# Shaping a nanobody against a Gcp-like domain

The target was a Gcp-like domain-containing protein from the Parcubacteria group.

Target sequence: MILCIDTTQKEKLEVRIYDSRREQSDMISVPFFCNESELLLKTIDDILKKNTLQKPQGIIVVKGATGRFSRIRLGVTITNALGFAWDVPVFGILQNEEIESAVHTISESAGFEAPVIPVYDKEPNVI

Starting nanobody, numbered sequentially rather than by an antibody scheme: QVQLQESGGGLVQAGGSLRLSCAASGSIDRLKFMGWYRQAPGKEREQVAGIYREDFPFYADSVKGRFTISRDNDTVYLQMNSLKPEDTAVYYCAASNVYSTSLGKPNIYWGQGTQVTVSS

Computed backbone of the complex, before any changes:
Amino acid sequence: MILCIDTTQKEKLEVRIYDSRREQSDMISVPFFCNESELLLKTIDDILKKNTLQKPQGIIVVKGATGRFSRIRLGVTITNALGFAWDVPVFGILQNEEIESAVHTISESAGFEAPVIPVYDKEPNVI
Amino acid sequence: QVQLQESGGGLVQAGGSLRLSCAASGSIDRLKFMGWYRQAPGKEREQVAGIYREDFPFYADSVKGRFTISRDNDTVYLQMNSLKPEDTAVYYCAASNVYSTSLGKPNIYWGQGTQVTVSS
Repeated sequence: MILCIDTTQKEKLEVRIYDSRREQSDMISVPFFCNESELLLKTIDDILKKNTLQKPQGIIVVKGATGRFSRIRLGVTITNALGFAWDVPVFGILQNEEIESAVHTISESAGFEAPVIPVYDKEPNVI
Repeated sequence: QVQLQESGGGLVQAGGSLRLSCAASGSIDRLKFMGWYRQAPGKEREQVAGIYREDFPFYADSVKGRFTISRDNDTVYLQMNSLKPEDTAVYYCAASNVYSTSLGKPNIYWGQGTQVTVSS
């Protein structure tokens, strides 16, 4: 089962557990709120417990989108920390990318090898 | 699939108190987050207080120590004390659910809002 984290949407964060064998997912979506790190970690904990998991086999995160730098950083930072702590592979996708290719890539890795590097849009007034 | 009904808004003098309620109905057995947002005229909607499940409250810095969120199953409450004119806004209830499918997405559900007006 693969954990998927998306903190890049306008009004909400989303956490998904994806079972590629069944092509099924379980998803929690919550509005963005203050203490975003704590809310994200709680949401991850809840979806893992609901699926009777101690840890996922890998983590996919949305590493780039148009919009807020701090929200991309939130998802990527938490993903890298958890990937390191659990010794599981991590992989980043862009907001418009399909998850299936990332699931395939993660399935070829045995553990945490390299962190996801965030991709940011240009800031206003920056060349 | 989820309907949210707010109540408890009104007019109050500065320093006063109000208690907002929001009852959820419909397909509610999968609600994880419930909370309150507010929007003053000409401003963006902002976070006020939220609760994850029944035991993890979150507060915006502007309301900490004055507002208390609580939840009893499908009803969320916001006790607002020491109200200030800057708390004047339409207050919206929000809730979100767990959703299990490869194609579907969970929704954030919104109430119609209740007006809170704090006079100086």

All structures and binding outcomes here are computational predictions, and none has been measured.

## The CDR2 side of the interface

The first variant combined Tyr52 to Arg in CDR2 with Tyr99 to Ser and Ser100 to Pro in CDR3, and was predicted to bind worse than the starting design. Tyr52 had packed against target Val30, Lys42 and Asp46 and hydrogen-bonded to Asp46, while Tyr99 and Ser100 bonded to the target's backbone. No reliable pose emerged, and the cost could not be assigned to one substitution.

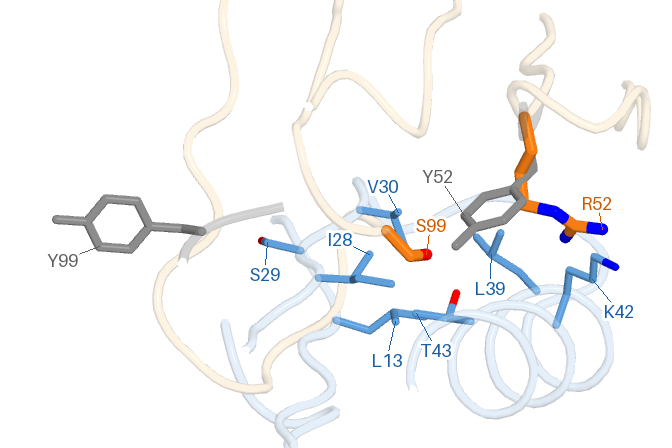
Tyr52 to Arg and Tyr99 to Ser, laid onto the earlier pose near target Ile28, Val30 and Lys42, with old side chains gray, new ones orange and target residues blue. Each close-up shows one of several predicted models, with close polar atoms joined by dashes; the description keeps to bonds found in a majority of the models.

Phe58 to Trp, in CDR2, weakened the modelled interaction. Phenylalanine had rested against target Phe33, Asn35 and Leu39. The variant could not be placed with confidence, perhaps because the larger ring did not fit there.

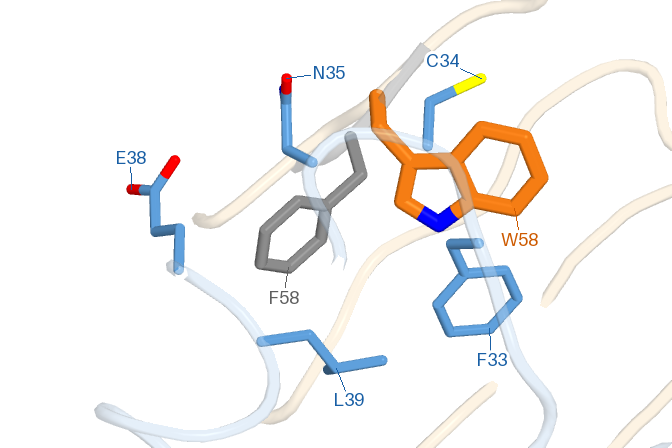
Phe58 to Trp beside target Phe33, Asn35 and Leu39.

Tyr52 to Asp also had a negative predicted effect and left the pose uncertain. Aspartate probably could not replace the ring's packing, and it would bring a negative charge near target Asp46, tyrosine's hydrogen-bond partner.

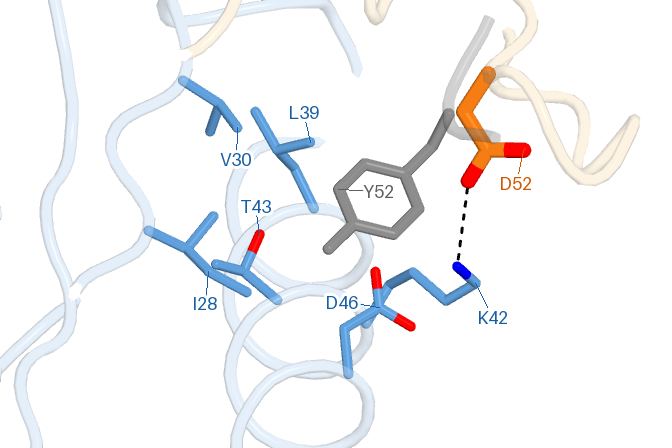
Tyr52 to Asp near target Val30, Lys42 and Asp46.

## CDR1 and the neighbouring loops

With Lys32 to Val, in CDR1, the nanobody was predicted to bind far better, and this variant became the current lead. Lysine had formed a salt bridge with target Asp46, whereas valine packed against target Ile28. Tyr52 traded target Val30 for Thr43, and the binder's Arg53 no longer sat close to the like-charged target Lys42. Compact hydrophobic packing and less repulsion may have outweighed the lost salt bridge, especially as Arg53 still paired with Asp46.

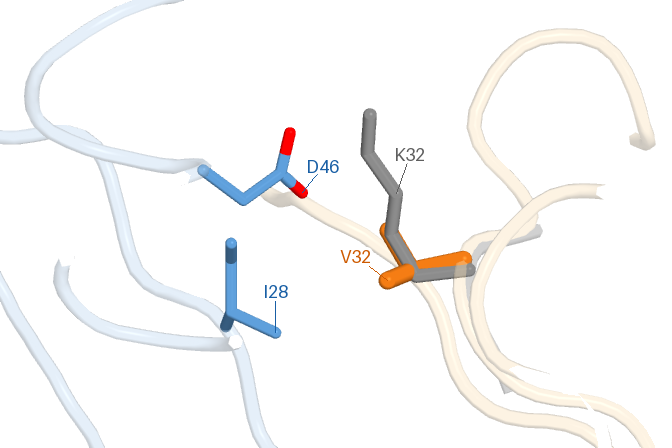
Lys32 to Val with target Ile28 and Asp46.

Gly50 to Leu, in CDR2, made the modelled interaction much weaker. Glycine had only grazed target Phe33, and leucine gave no dependable pose. The apparent gap may have been space that the target's ring needed.

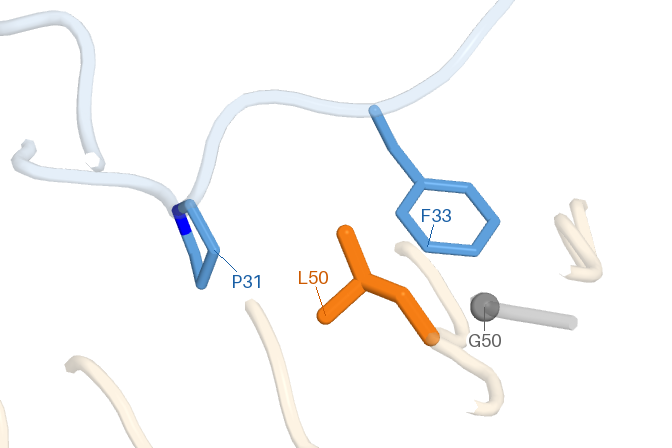
Gly50 to Leu near target Pro31 and Phe33.

Thr101 to Arg, in CDR3, left predicted binding essentially unchanged and was not kept. Threonine had hydrogen-bonded with target Ser25, while arginine merely brushed Gln24 and Ser25, suggesting that those bonds contributed little.

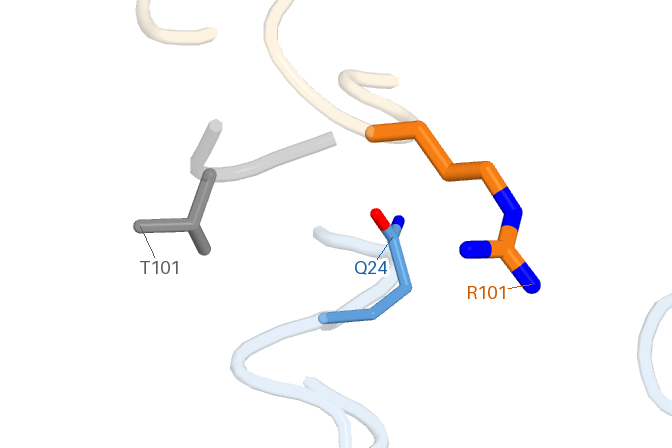
Thr101 to Arg near target Gln24, with the old binder laid onto the new pose.

Val32 to Met and Phe33 to Leu in CDR1, together with Arg53 to Tyr in CDR2, had a strongly negative predicted effect. In the current lead, Val32 touched target Ile28, the binder's Phe33 packed against target Val30, Pro31, Phe33 and Leu39, and Arg53 paired with Asp46. Packing and charge changed together, and without a trustworthy pose their effects could not be separated.

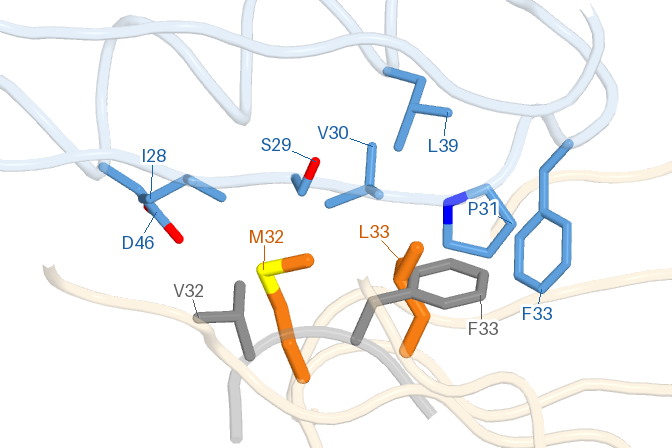
Val32 to Met and Phe33 to Leu near target Ile28, Val30, Pro31 and Phe33.

## CDR3 along the target strand

A variant with Gly50 to Asp in CDR2, plus Ser96 to Leu and Val98 to Ala in CDR3, was predicted to bind far worse. It placed a charge beside target Phe33, removed the hydroxyl from a serine bonded to the backbone of target Ser29, and trimmed a side chain that packed against target Ile28 and Lys50. Any of these could explain why no convincing pose was found.

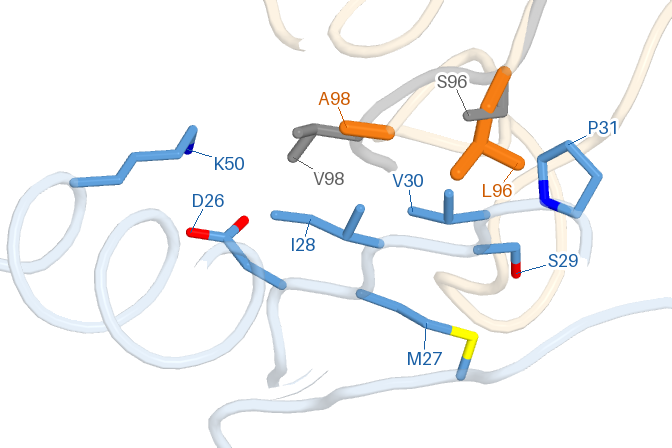
Ser96 to Leu and Val98 to Ala, laid onto the earlier pose beside target Ile28, Ser29 and Lys50.

Val98 to Gln strengthened the modelled interaction and was carried forward in the current lead. Glutamine gave up valine's contact with target Lys50 but kept Ile28, and reached Asp26 to pack and hydrogen-bond. The binder's Asn97 gained a backbone hydrogen bond with target Ser29, although framework Tyr37 lost contact with target Pro31. A longer side chain with a polar tip appeared to suit this strand's mix of hydrophobic and polar groups.

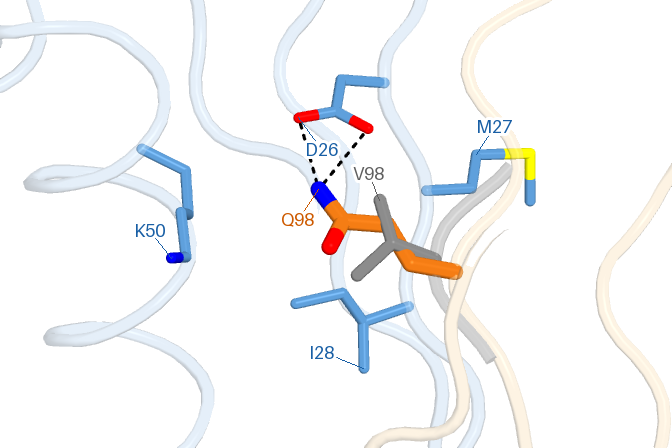
Val98 to Gln beside target Asp26, Ile28 and Lys50.

For Pro106 to Ile, further along CDR3, the predicted effect was strongly negative. Isoleucine retained proline's packing against target Met27 and Ser29, but lost Ile28 and a backbone hydrogen bond to Lys12. Elsewhere, the binder's Asn97 and Tyr37 lost bonds to the target's backbone, and Ile108 left target Lys12. Proline's rigid ring may have shaped the loop for this particular pose.

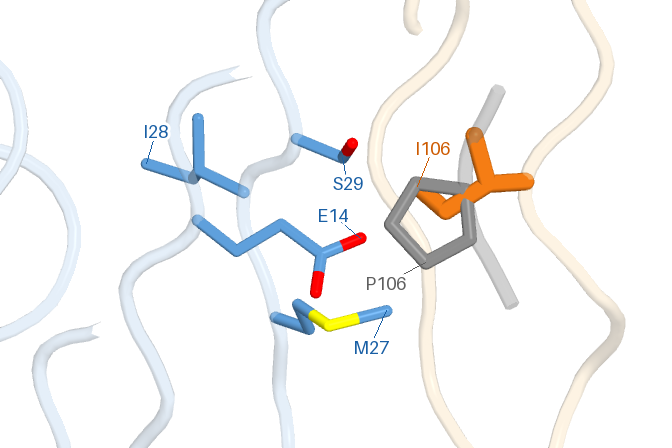
Pro106 to Ile beside target Met27, Ile28 and Ser29.

## Around the target's Phe33

Phe33 to Met in CDR1, with Tyr99 to Arg and Thr101 to Ala in CDR3, was predicted to bind worse. Methionine touched the same target residues as phenylalanine, Arg99 kept the backbone bond with target Met27, and Ala101 gained one with target Ser25. Framework Gln47 also gained a hydrogen bond, while Ile108 lost target Val30. These contacts did not readily explain the decline.

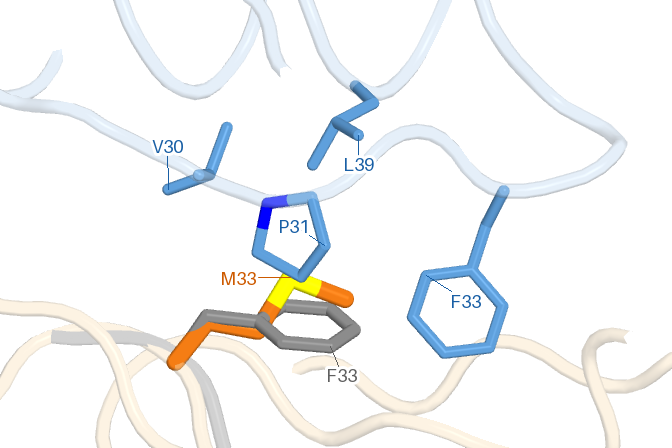
Phe33 to Met against target Val30, Pro31, Phe33 and Leu39.

The modelled interaction weakened sharply with Gly50 to Met, and no reliable pose remained. Even a flexible side chain seemed too much beside target Phe33, in keeping with the leucine and aspartate variants.

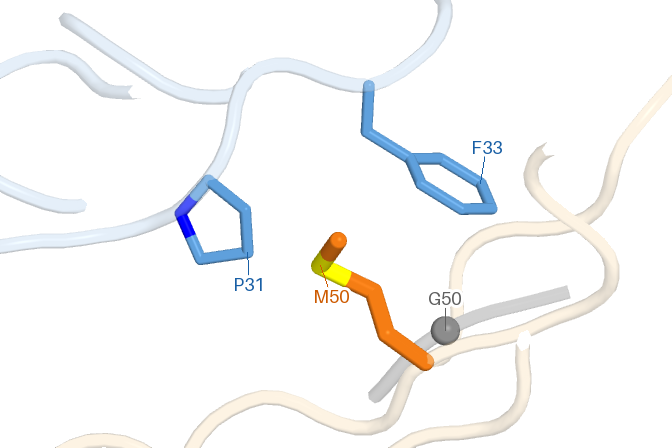
Gly50 to Met near target Pro31 and Phe33.

Phe33 to Leu on its own was predicted to bind far worse. Leucine still met target Val30, Pro31 and Phe33 but no longer reached Leu39, and the binder's Phe58 lost contact with target Phe33. New framework contacts, from Tyr37 to target Pro31 and Gln47 to target Phe32, did not compensate. With these neighbours, the aromatic ring apparently filled the space better.

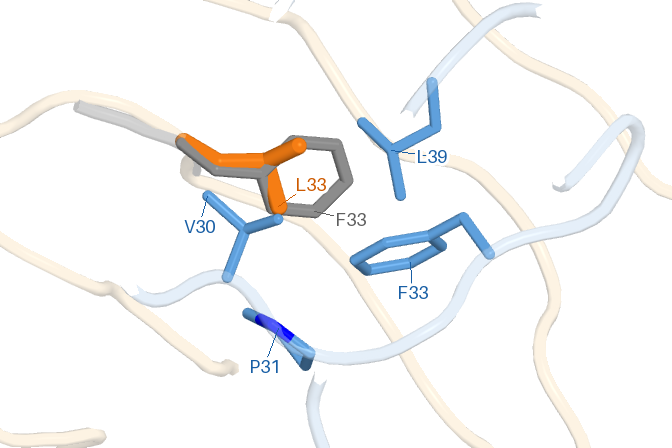
Phe33 to Leu against target Val30, Pro31, Phe33 and Leu39.

Combining Phe33 to Leu, Phe58 to Leu and Pro106 to Ile had a roughly neutral predicted effect, so the current lead stayed. The pose shifted, with Leu33 against target Pro31 and Phe33, Leu58 against Phe33, Asn35 and Leu39, and Ile106 against Ser29 and Pro31. The binder's Gln47 and Tyr59 gained hydrogen bonds to target Phe32 and Asn35, while Val32 lost target Ile28. Substitutions that were costly alone were tolerated here, possibly because Leu58 allowed the nanobody to sit differently.

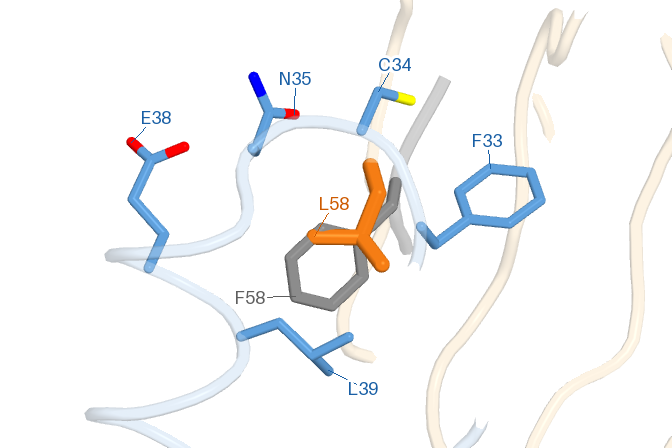
Phe58 to Leu near target Phe33, Asn35, Glu38 and Leu39.

## Position 58 and the CDR3 tip

Phe58 to Leu, with Ser102 to Leu and Leu103 to Ser in CDR3, was predicted to bind better and became the current lead. Leu58 dropped target Glu38 but held Phe33, Asn35 and Leu39. The Gln47 and Tyr59 hydrogen bonds appeared again, and Val32 moved from target Ile28 to Val30, while the binder's Phe33 lost target Leu39 and Tyr37 lost its bond to target Phe32. Positions 102 and 103 made no persistent contact before or after. A better fit by Leu58 was thus plausible, but it was never tested alone, and the CDR3 substitutions could have acted through loop shape.

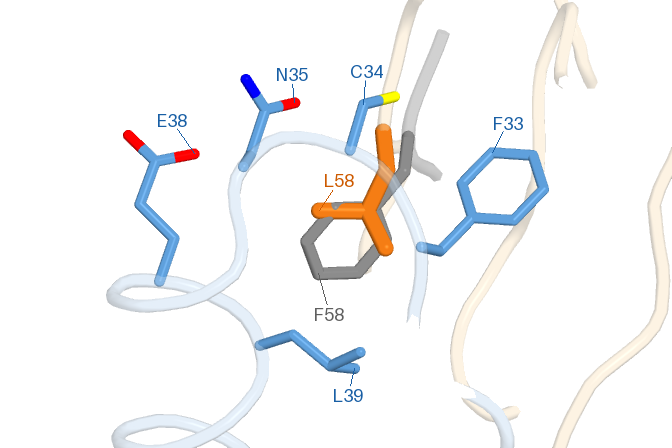
Phe58 to Leu beside target Phe33, Asn35 and Leu39.

Thr101 to Arg, Gly104 to Ser and Lys105 to Glu, all in CDR3, together weakened the modelled interaction. Arg101 only skimmed target Gln24, and position 105 stayed marginally in touch with target Lys12 despite its reversed charge. Ser104 lacked glycine's backbone hydrogen bond to Lys12, a possible cause that this variant did not isolate.

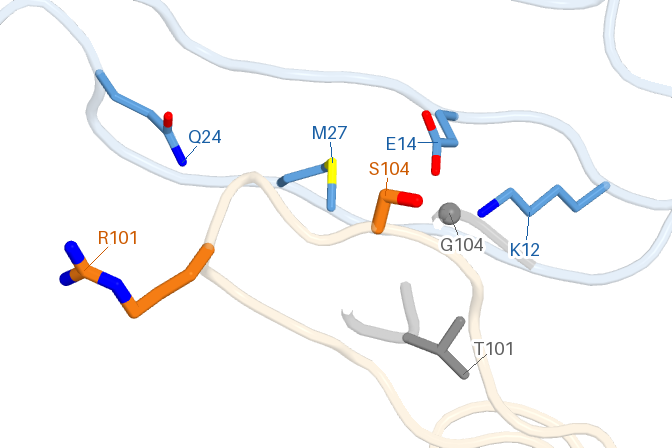
Thr101 to Arg and Gly104 to Ser near target Lys12 and Gln24, with the old binder laid onto the new pose.

## What this target wants from a binder

The best design carried Lys32 to Val, Phe58 to Leu, Val98 to Gln, Ser102 to Leu and Leu103 to Ser. It was predicted to bind far better than the start, with a confidently modelled interface.

Final sequence: QVQLQESGGGLVQAGGSLRLSCAASGSIDRLVFMGWYRQAPGKEREQVAGIYREDFPLYADSVKGRFTISRDNDTVYLQMNSLKPEDTAVYYCAASNQYSTLSGKPNIYWGQGTQVTVSS

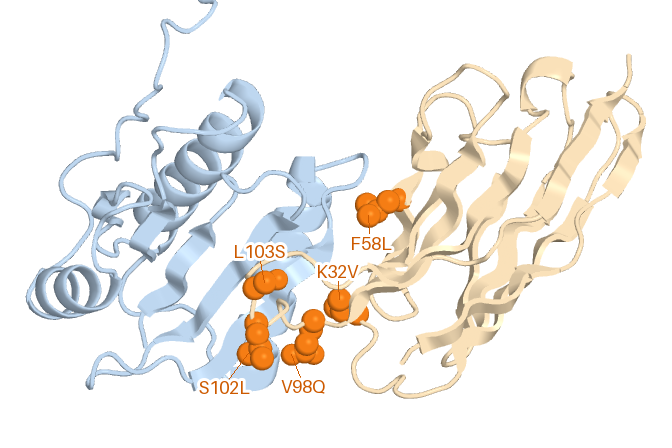
The final complex, with the target pale blue, the binder pale orange and side chains that differ from the start as orange spheres.

Around target Val30, Pro31 and Phe33, the predictions favor closely fitted hydrophobic residues on the binder: a compact valine at 32, phenylalanine at 33 and probably leucine at 58, with glycine leaving room at 50. Along the target helix, they favor keeping Tyr52 for packing and its hydrogen bond to Asp46. Arg53 paired with the same aspartate, though it was never changed alone.

In CDR3 they favor glutamine at 98, which in the final model packed against target Ile28 and bonded to the backbones of Met27 and Ser29. They also favor keeping Pro106 and, more tentatively, Gly104, both next to target Lys12.

The predictions argue against adding a side chain at 50, tryptophan at 58, aspartate at 52, or isolated swaps to leucine at 33 or isoleucine at 106. Such preferences depended on the surrounding residues, so combinations need to be evaluated as a whole.